The target is a Toprim domain-containing protein from the TACK group of archaea, and the binder is a 65-residue minibinder.

Target sequence: MVDEMHYEEFRKTLENLVAEAVEDVVVLVEGARDEKALRLAGVRAKIVYVSRFREAVEMMPRPRKIILLLDFDSEGMKTVKRVSRLLRQMGYEVDESYHRRLRVLKRFGITTVEALAKLLEV

Starting binder sequence: SKEERIELKNRLLSAGMPQIFELEKRGMSEEKLDEIRRRFQAAVIEGIEALERFVTDVYRKEFAQ

Computed backbone of the complex, before any changes:
Amino acid sequence: MVDEMHYEEFRKTLENLVAEAVEDVVVLVEGARDEKALRLAGVRAKIVYVSRFREAVEMMPRPRKIILLLDFDSEGMKTVKRVSRLLRQMGYEVDESYHRRLRVLKRFGITTVEALAKLLEV
Amino acid sequence: SKEERIELKNRLLSAGMPQIFELEKRGMSEEKLDEIRRRFQAAVIEGIEALERFVTDVYRKEFAQ
Repeated sequence: MVDEMHYEEFRKTLENLVAEAVEDVVVLVEGARDEKALRLAGVRAKIVYVSRFREAVEMMPRPRKIILLLDFDSEGMKTVKRVSRLLRQMGYEVDESYHRRLRVLKRFGITTVEALAKLLEV
Repeated sequence: SKEERIELKNRLLSAGMPQIFELEKRGMSEEKLDEIRRRFQAAVIEGIEALERFVTDVYRKEFAQ
């Protein structure tokens, strides 16, 4: 029961992500596997990769905000900090809240956005 | 149906996460927990059939006495 309640909280967070990540929002991910999984889960936002994030965001209309969804391992956590700082310096509104809320899934071995998105997929 | 598959997936996730949590509480080594965590993530990515196998295998090996 307690663990079932924790899963429902994470599921609601993921559902809110899908509902919010629409055409006026950008989601920043590690790569193509993450993008594919998020698309299958229903994310409609423009998706950019961390490898070319600066160039990508500069060539598009300014989004309402940029949601960071990088992997939840130690490297991904370091990258969230670095990329968030750089994007804010470039004047963007950055949302780290989904990454923060969902990183506890590491406890169960969910360390990638691909796996995270699969929680919503049929 | 699609709705039925979603519900089954949610039940399997709701079974698998407590299994991992309980093994952690029982003091399973981090090495063995990491293996089980990796298997869980792989099963989530692969899909419902793999997730069912994961839940069943862990139950049989670690909880059925």

The structures and the binding outcomes described here are all computed, and none of them has been measured.

The first variant carries L13->F. Per the model, this substitution probably lowers affinity for the target, by a plain margin. Position 13 is in the binder's first helix, where L13 rests against the target's Y7 and L119. The model gives no trustworthy placement for F13, so its new contacts can't be read. Phenylalanine is as greasy as leucine but bulkier, and one possible reason is that this version of the interface has no room for the extra size. The starting design remains the current lead.

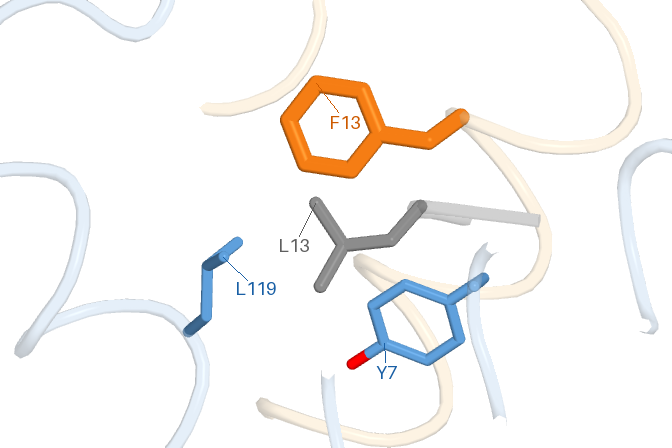
L13->F in close-up, with the old side chain in gray, the new one in orange and the target's Y7 and L119 in blue, the variant laid onto the earlier design's pose. In every panel, a dashed line is a polar contact in that particular model; the text goes by what most predictions agree on, which may be fewer bonds.

Next comes I45->D, in the binder's second helix. Relative to the current lead, it is predicted to make the interaction with the target weaker, again plainly so. I45 lies against the target's E114 and A115, touching them with a purely hydrophobic side chain. Aspartate is shorter and negatively charged, and its modelled position is uncertain. The likely problem is charge: an acid here would sit near the target's own acid, E114, and would also give up the greasy contact with A115. The lead is unchanged.

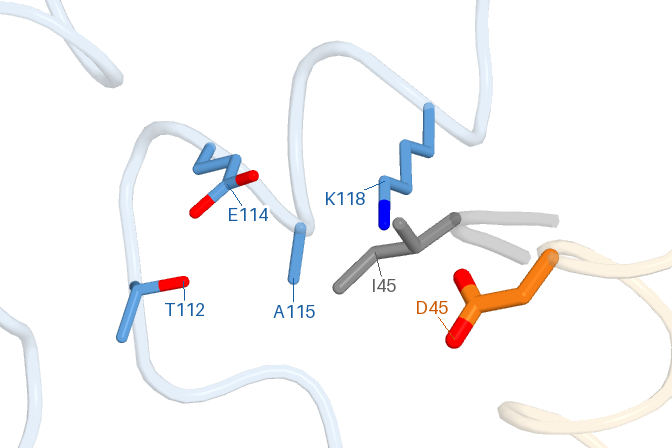
I45->D in close-up, with the target's T112, E114, A115 and K118.

Here K2->G is examined, close to the start of helix 1. Binding to the target is predicted to be strongly diminished by it. K2 touches the target's V122, near the end of the target chain. Glycine has no side chain to make that contact, and it also tends to loosen a helix, which may matter so near the helix's end. Even so, one contact is a small thing to set against so large a predicted loss, and with no reliable pose for the variant the explanation stays partial. The lead is kept.

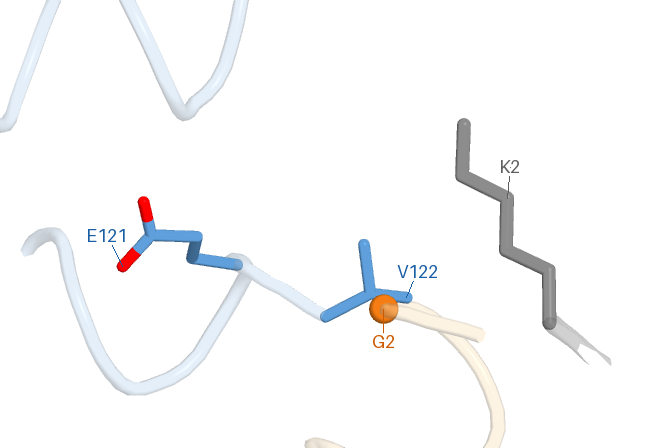
K2->G in close-up, with the target's E121 and V122, the variant laid onto the earlier design's pose.

The next variant combines P18->M + F21->E, both in helix 1. Checked in silico, the pair looks like a binder upgrade, of plain size. P18 has no steady contact with the target, while M18 reaches the target's V2. F21 lies against R107; E21 still touches R107 but now forms a salt bridge with it, and its side chain also hydrogen-bonds to the backbone of M1 and V2. Placing a negative charge beside the target's positive R107 is a sensible reason for the gain. The two changes were made together, though, so neither can be given the credit alone. This variant becomes the current lead.

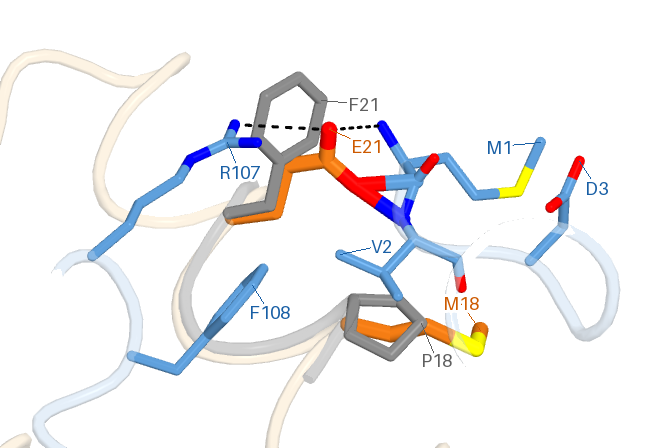
P18->M + F21->E in close-up, with the target's M1, V2, D3, R107 and F108.

Another double variant follows, F40->Y + Q41->S, at neighboring positions in helix 2. The binder bearing both is predicted to stick to the target worse than the current lead. F40 sits against the target's F108 and I110, and Y40 loses steady contact altogether. Q41 touches G109, I110 and A115 and hydrogen-bonds to T111 and to the backbone of T111 and T112; the shorter S41 reaches only G109. The whole pose shifts as well. K2 and R5 pick up new contacts with E121, while I6, K9 and N10 each lose one. Serine's short reach probably contributes, but the shares of the two substitutions can't be separated. The lead stands.

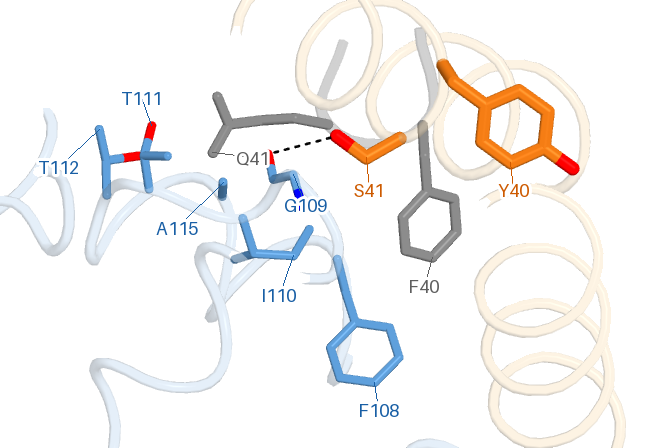
F40->Y + Q41->S in close-up, with the target's F108, G109, I110, T111, T112 and A115.

R37->K lies near the start of the same helix. If the binder is given this substitution, it will likely bind the target no differently. R37 hydrogen-bonds to the backbone of the target's R107 and rests against F108 and G109. K37 is modelled making the same hydrogen bond and keeping both neighbors, with some added contact to R107 itself. Both side chains are long and positively charged, which probably explains why one can stand in for the other. The lead is not replaced.

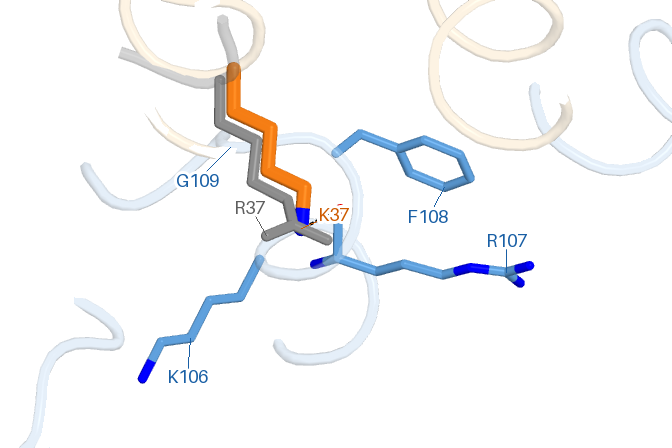
R37->K in close-up, with the target's K106, R107, F108 and G109.

The following variant carries M17->R, back in helix 1. Per the model, it probably lowers affinity for the target, and by a large margin. In the current lead, M17 is surrounded by the target's V2, Y7 and F108, a mostly greasy setting. Arginine's modelled position there is not dependable, but its chemistry is clear enough: it brings a full positive charge into a place where methionine offers a flexible, uncharged chain. The cost of burying that charge is the likely reason for the drop. The lead is unchanged.

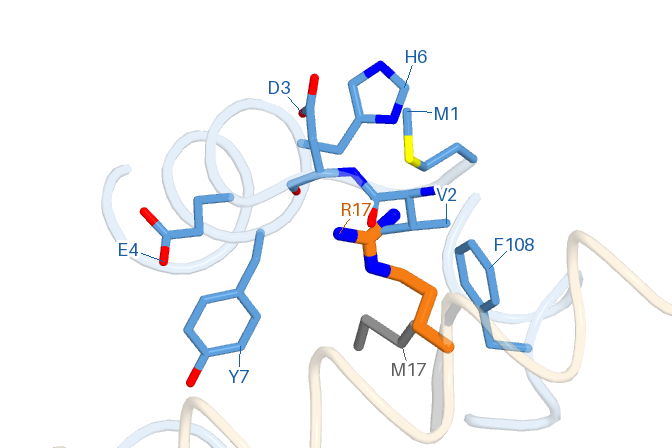
M17->R in close-up, with the target's M1, V2, D3, E4, H6, Y7 and F108, the variant laid onto the earlier design's pose.

K2->F returns to the second residue. Relative to the current lead, it is predicted to make the interaction with the target neither stronger nor weaker. In this lead K2 is only loosely in touch with V122, whereas F2 settles against it more fully. A large aromatic side chain beside a valine is a reasonable match, yet the added contact brings no predicted benefit, perhaps because this edge of the interface is exposed. The lead keeps its lysine.

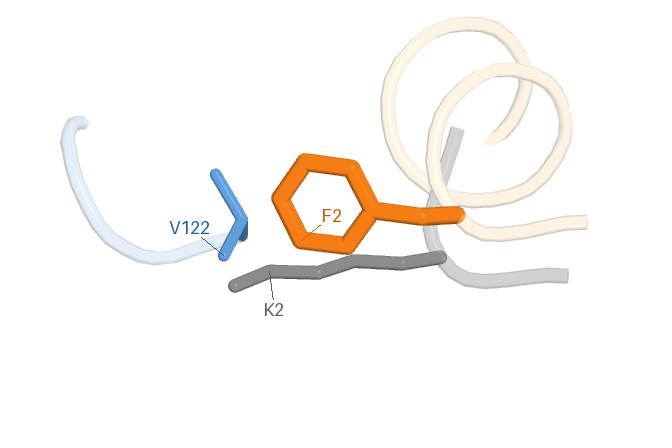
K2->F in close-up, with the target's V122.

Here L13->E + E24->L is examined, two substitutions in helix 1. Binding to the target is predicted to be greatly diminished by the pair. L13 touches the target's Y7 and L119, and E24 forms a salt bridge with R107. The variant puts a charge where the greasy contact was and a greasy side chain where the charge was, and neither new residue is placed reliably. Both exchanges look unfavorable on simple grounds of polarity, but nothing here shows which does more harm. The lead remains.

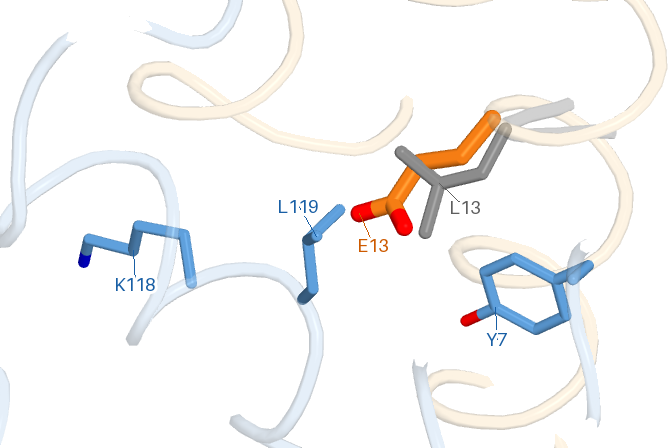
L13->E + E24->L in close-up, with the target's Y7, K118 and L119, the variant laid onto the earlier design's pose.

The next variant is L13->F again, this time in a lead that already has M18 and E21. Checked in silico, it looks like a binder upgrade, and a large one. L13 touches the target's Y7 and L119; F13 keeps both and adds I110. The larger aromatic surface probably fills space among these greasy residues. The same substitution was predicted to hurt the starting design, so its effect depends on the surrounding sequence, and the contacts do not show why the two backgrounds differ. F13 is carried forward in the new lead.

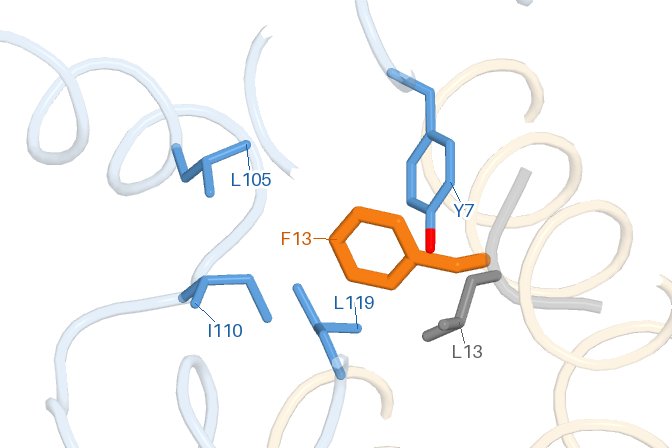
L13->F in close-up, with the target's Y7, L105, I110 and L119.

I20->E + Q41->I changes one residue in each of the first two helices. The binder bearing both is predicted to stick to the target far worse than the current lead. I20 sits against the target's F108, a contact that a charged glutamate suits poorly. Q41 hydrogen-bonds to T111 and T112, through both their side chains and their backbone, and isoleucine can form no such bonds. Neither new side chain has a reliable modelled position, and this variant alone cannot divide the blame. The lead is kept.

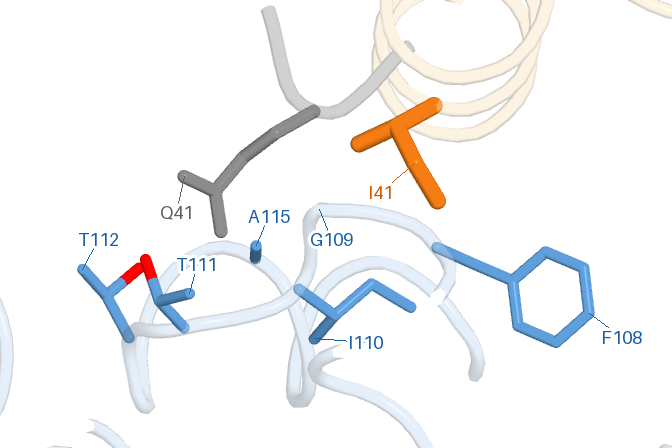
I20->E + Q41->I in close-up, with the target's F108, G109, I110, T111, T112 and A115.

A further double variant, R37->Y + V44->A, lies entirely in helix 2. If the binder is given these substitutions, it will likely bind the target much worse. R37 hydrogen-bonds to the backbone of R107 and touches F108 and G109, while V44 rests against A115 and L119. Tyrosine lacks the positive charge that arginine and lysine share, and alanine is smaller than valine, so either change could weaken the contact. The poses are unclear and the two effects remain tangled. The lead does not change.

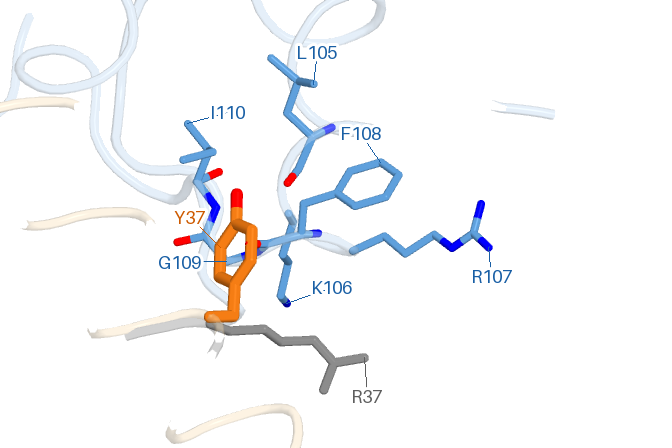
R37->Y + V44->A in close-up, with the target's L105, K106, R107, F108, G109 and I110, the variant laid onto the earlier design's pose.

N10->W sits in helix 1, one turn before F13. Per the model, it probably boosts affinity for the target, by a plain margin. N10 hydrogen-bonds to the target's Y7 and R11. W10 gives up those bonds but spreads over Y7, R11, L14 and L119, and its side chain hydrogen-bonds to the backbone of L119. Nearby, E7 gains a salt bridge with R11, and F13 trades its contact with Y7 for one with L105. The broad aromatic surface is the likely source of the gain. This variant becomes the current lead.

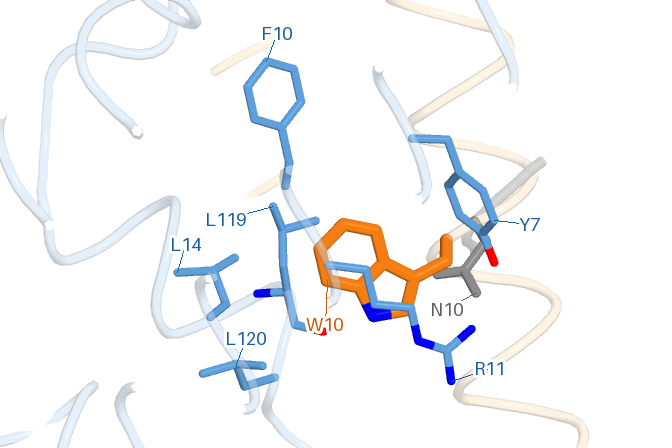
N10->W in close-up, with the target's Y7, F10, R11, L14, L119 and L120.

K9->R is the substitution next door. Relative to the current lead, it is predicted to make the interaction with the target neither stronger nor weaker. K9 hydrogen-bonds to the backbone of K118 and E121 and lies against L119. R9 does the same and adds a bond to the backbone of L119. E21 also gains a bond to the backbone of M1, while F13 loses its touch on L105. The shared length and positive charge of the two residues probably explain the even result. The lead keeps K9.

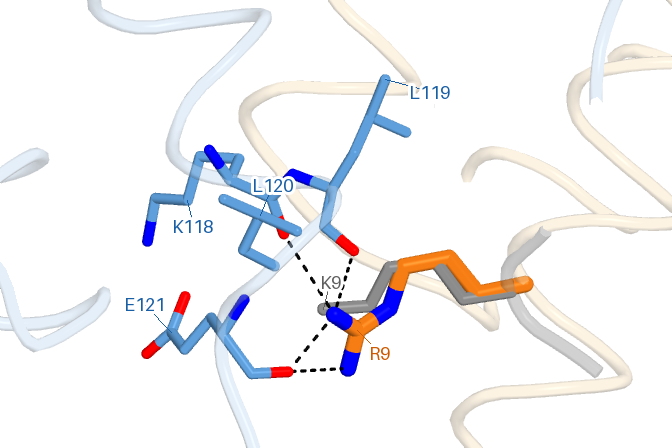
K9->R in close-up, with the target's K118, L119, L120 and E121.

Here Q41->K is examined in helix 2. Binding to the target is predicted to be unaffected by it. Q41 touches I110 and A115 and hydrogen-bonds to T111 and T112, side chains and backbone alike. K41 keeps only the bond to T111 and a contact with T112. On contacts alone a loss might be expected, so the tie is not fully explained; perhaps a long side chain with a polar end is enough here. The lead is unchanged.

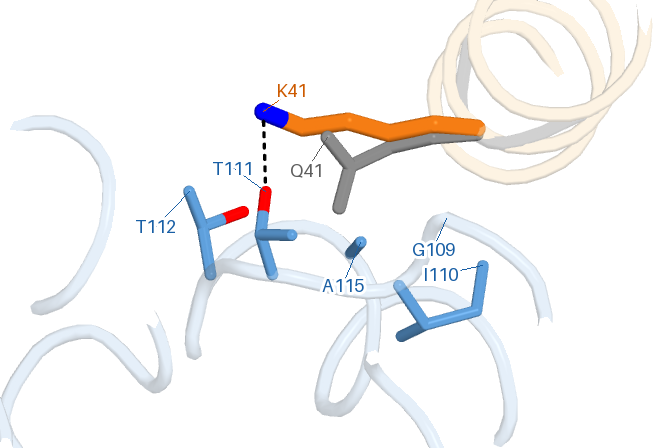
Q41->K in close-up, with the target's G109, I110, T111, T112 and A115.

F13->L restores the starting residue at position 13, now with W10 alongside. Checked in silico, it looks like a binder downgrade, and a severe one. F13 touches the target's L105, I110 and L119. L13 keeps L119 and gains F10, but loses the other two. M17 and Q41 each pick up a contact, while W10 loses its hydrogen bond to the backbone of L119. Leucine's smaller size probably leaves the site less well filled. The lead retains F13.

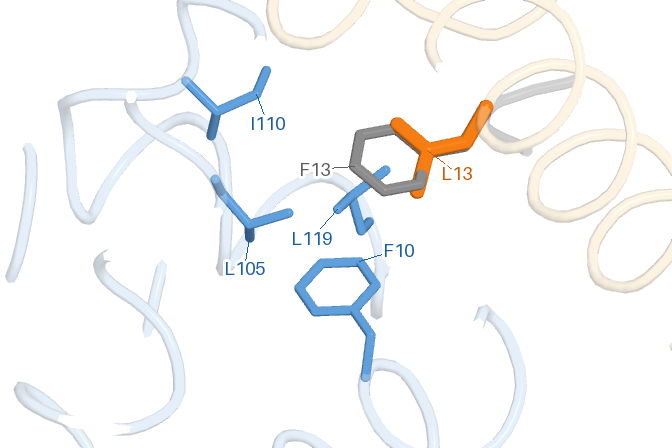
F13->L in close-up, with the target's F10, L105, I110 and L119.

Q41->I now appears on its own. The binder bearing it is predicted to stick to the target far worse than the current lead. I41 still touches I110 and A115, and gains G109, but every hydrogen bond that Q41 makes to T111 and T112 is gone. F13 and V44 also lose a contact each. The likely reason is polarity: isoleucine leaves the polar groups of this loop without a partner, whereas glutamine and lysine each offer one. The lead stands.

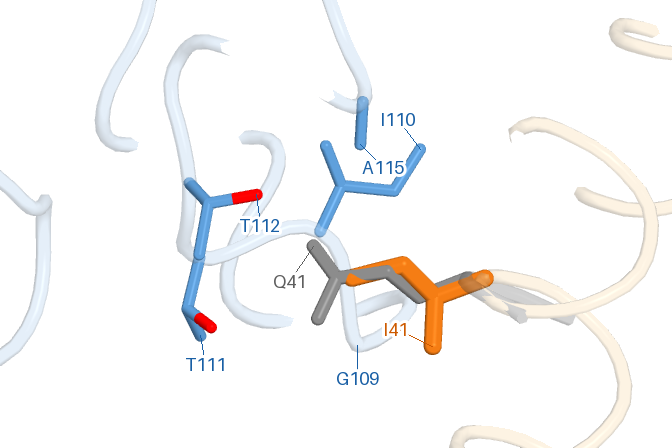
Q41->I in close-up, with the target's G109, I110, T111, T112 and A115.

K9->Y is a second change at position 9. If the binder is given this substitution, it will likely bind the target much worse. Y9 keeps the contact with L119 and gains V122, but it loses the hydrogen bonds to the backbone of K118 and E121. Q41 gains a touch on G109, and F13 loses L105. Tyrosine lacks the positive charge that lysine and arginine share, which is probably why it fails to replace them. The lead keeps K9.

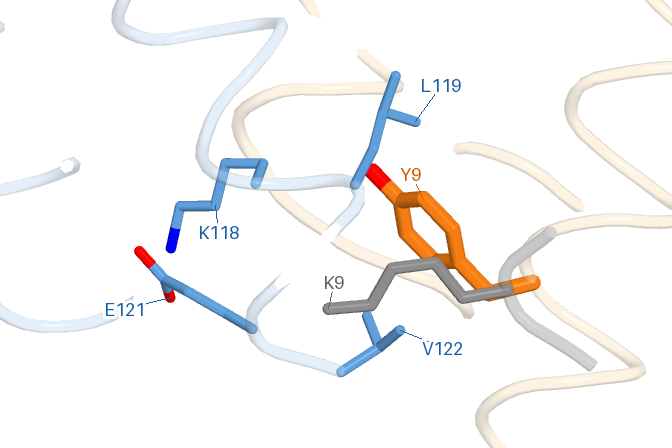
K9->Y in close-up, with the target's K118, L119, E121 and V122.

The last variant carries T56->I, in the binder's third helix. Per the model, it probably does not alter affinity for the target. Neither T56 nor I56 has any steady contact with the target, so a neutral result is what distance alone would suggest. The lead is not replaced.

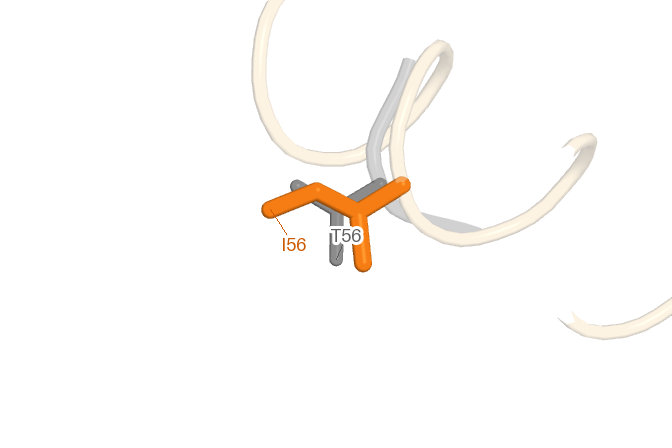
T56->I in close-up, with no target residue near enough to be drawn.

The overall best is therefore the lead that carries P18->M, F21->E, L13->F and N10->W, and it is predicted to bind far better than the starting design.

Final binder sequence: SKEERIELKWRLFSAGMMQIEELEKRGMSEEKLDEIRRRFQAAVIEGIEALERFVTDVYRKEFAQ

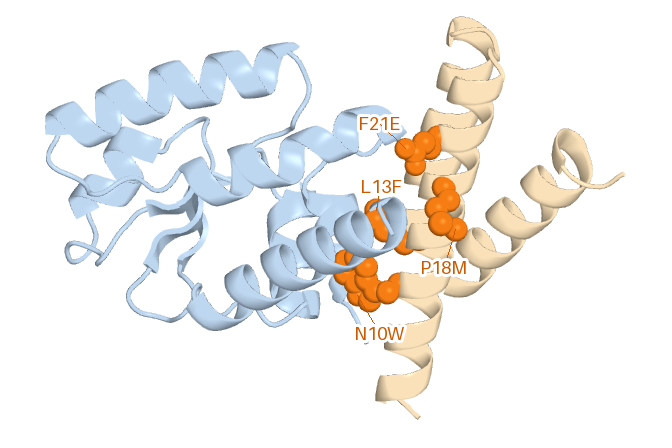
The whole final complex, with the target in pale blue, the binder in pale orange and the side chains that differ from the start as orange spheres.

What this target wants, as far as the predictions go, is a greasy center with well-placed polar and charged groups around it. In helix 1, the predictions favor aromatic residues at positions 10 and 13, where W10 and F13 cover the target's Y7, L14, L105, I110 and L119. The preference for F13 holds only once M18 and E21 are present. Position 17 favors an uncharged, greasy side chain against F10 and F108, and arginine is best avoided there. In helix 2, I45 is favored beside E114 and A115, where an acid is predicted to hurt.

Around that center, position 9 favors lysine or arginine, which reach the backbone near the end of the target chain; tyrosine does not replace them. Position 37 accepts either of the same two residues beside R107. Position 41 favors a long side chain with a polar end, glutamine or lysine, facing T111 and T112, and isoleucine is clearly disfavored. Acids at 21 and 24 suit the target's R107, although E21 also lies close to the acidic D3, and its benefit was seen only together with M18.

Some lessons stay open. The losses at positions 20, 24, 40 and 44 came from paired changes, so the safest reading is to keep I20, E24, F40 and V44 without claiming that each is essential. Position 2 tolerates lysine or phenylalanine, but glycine is predicted to be costly. Position 56, away from the interface, offers little to gain by the one change tried.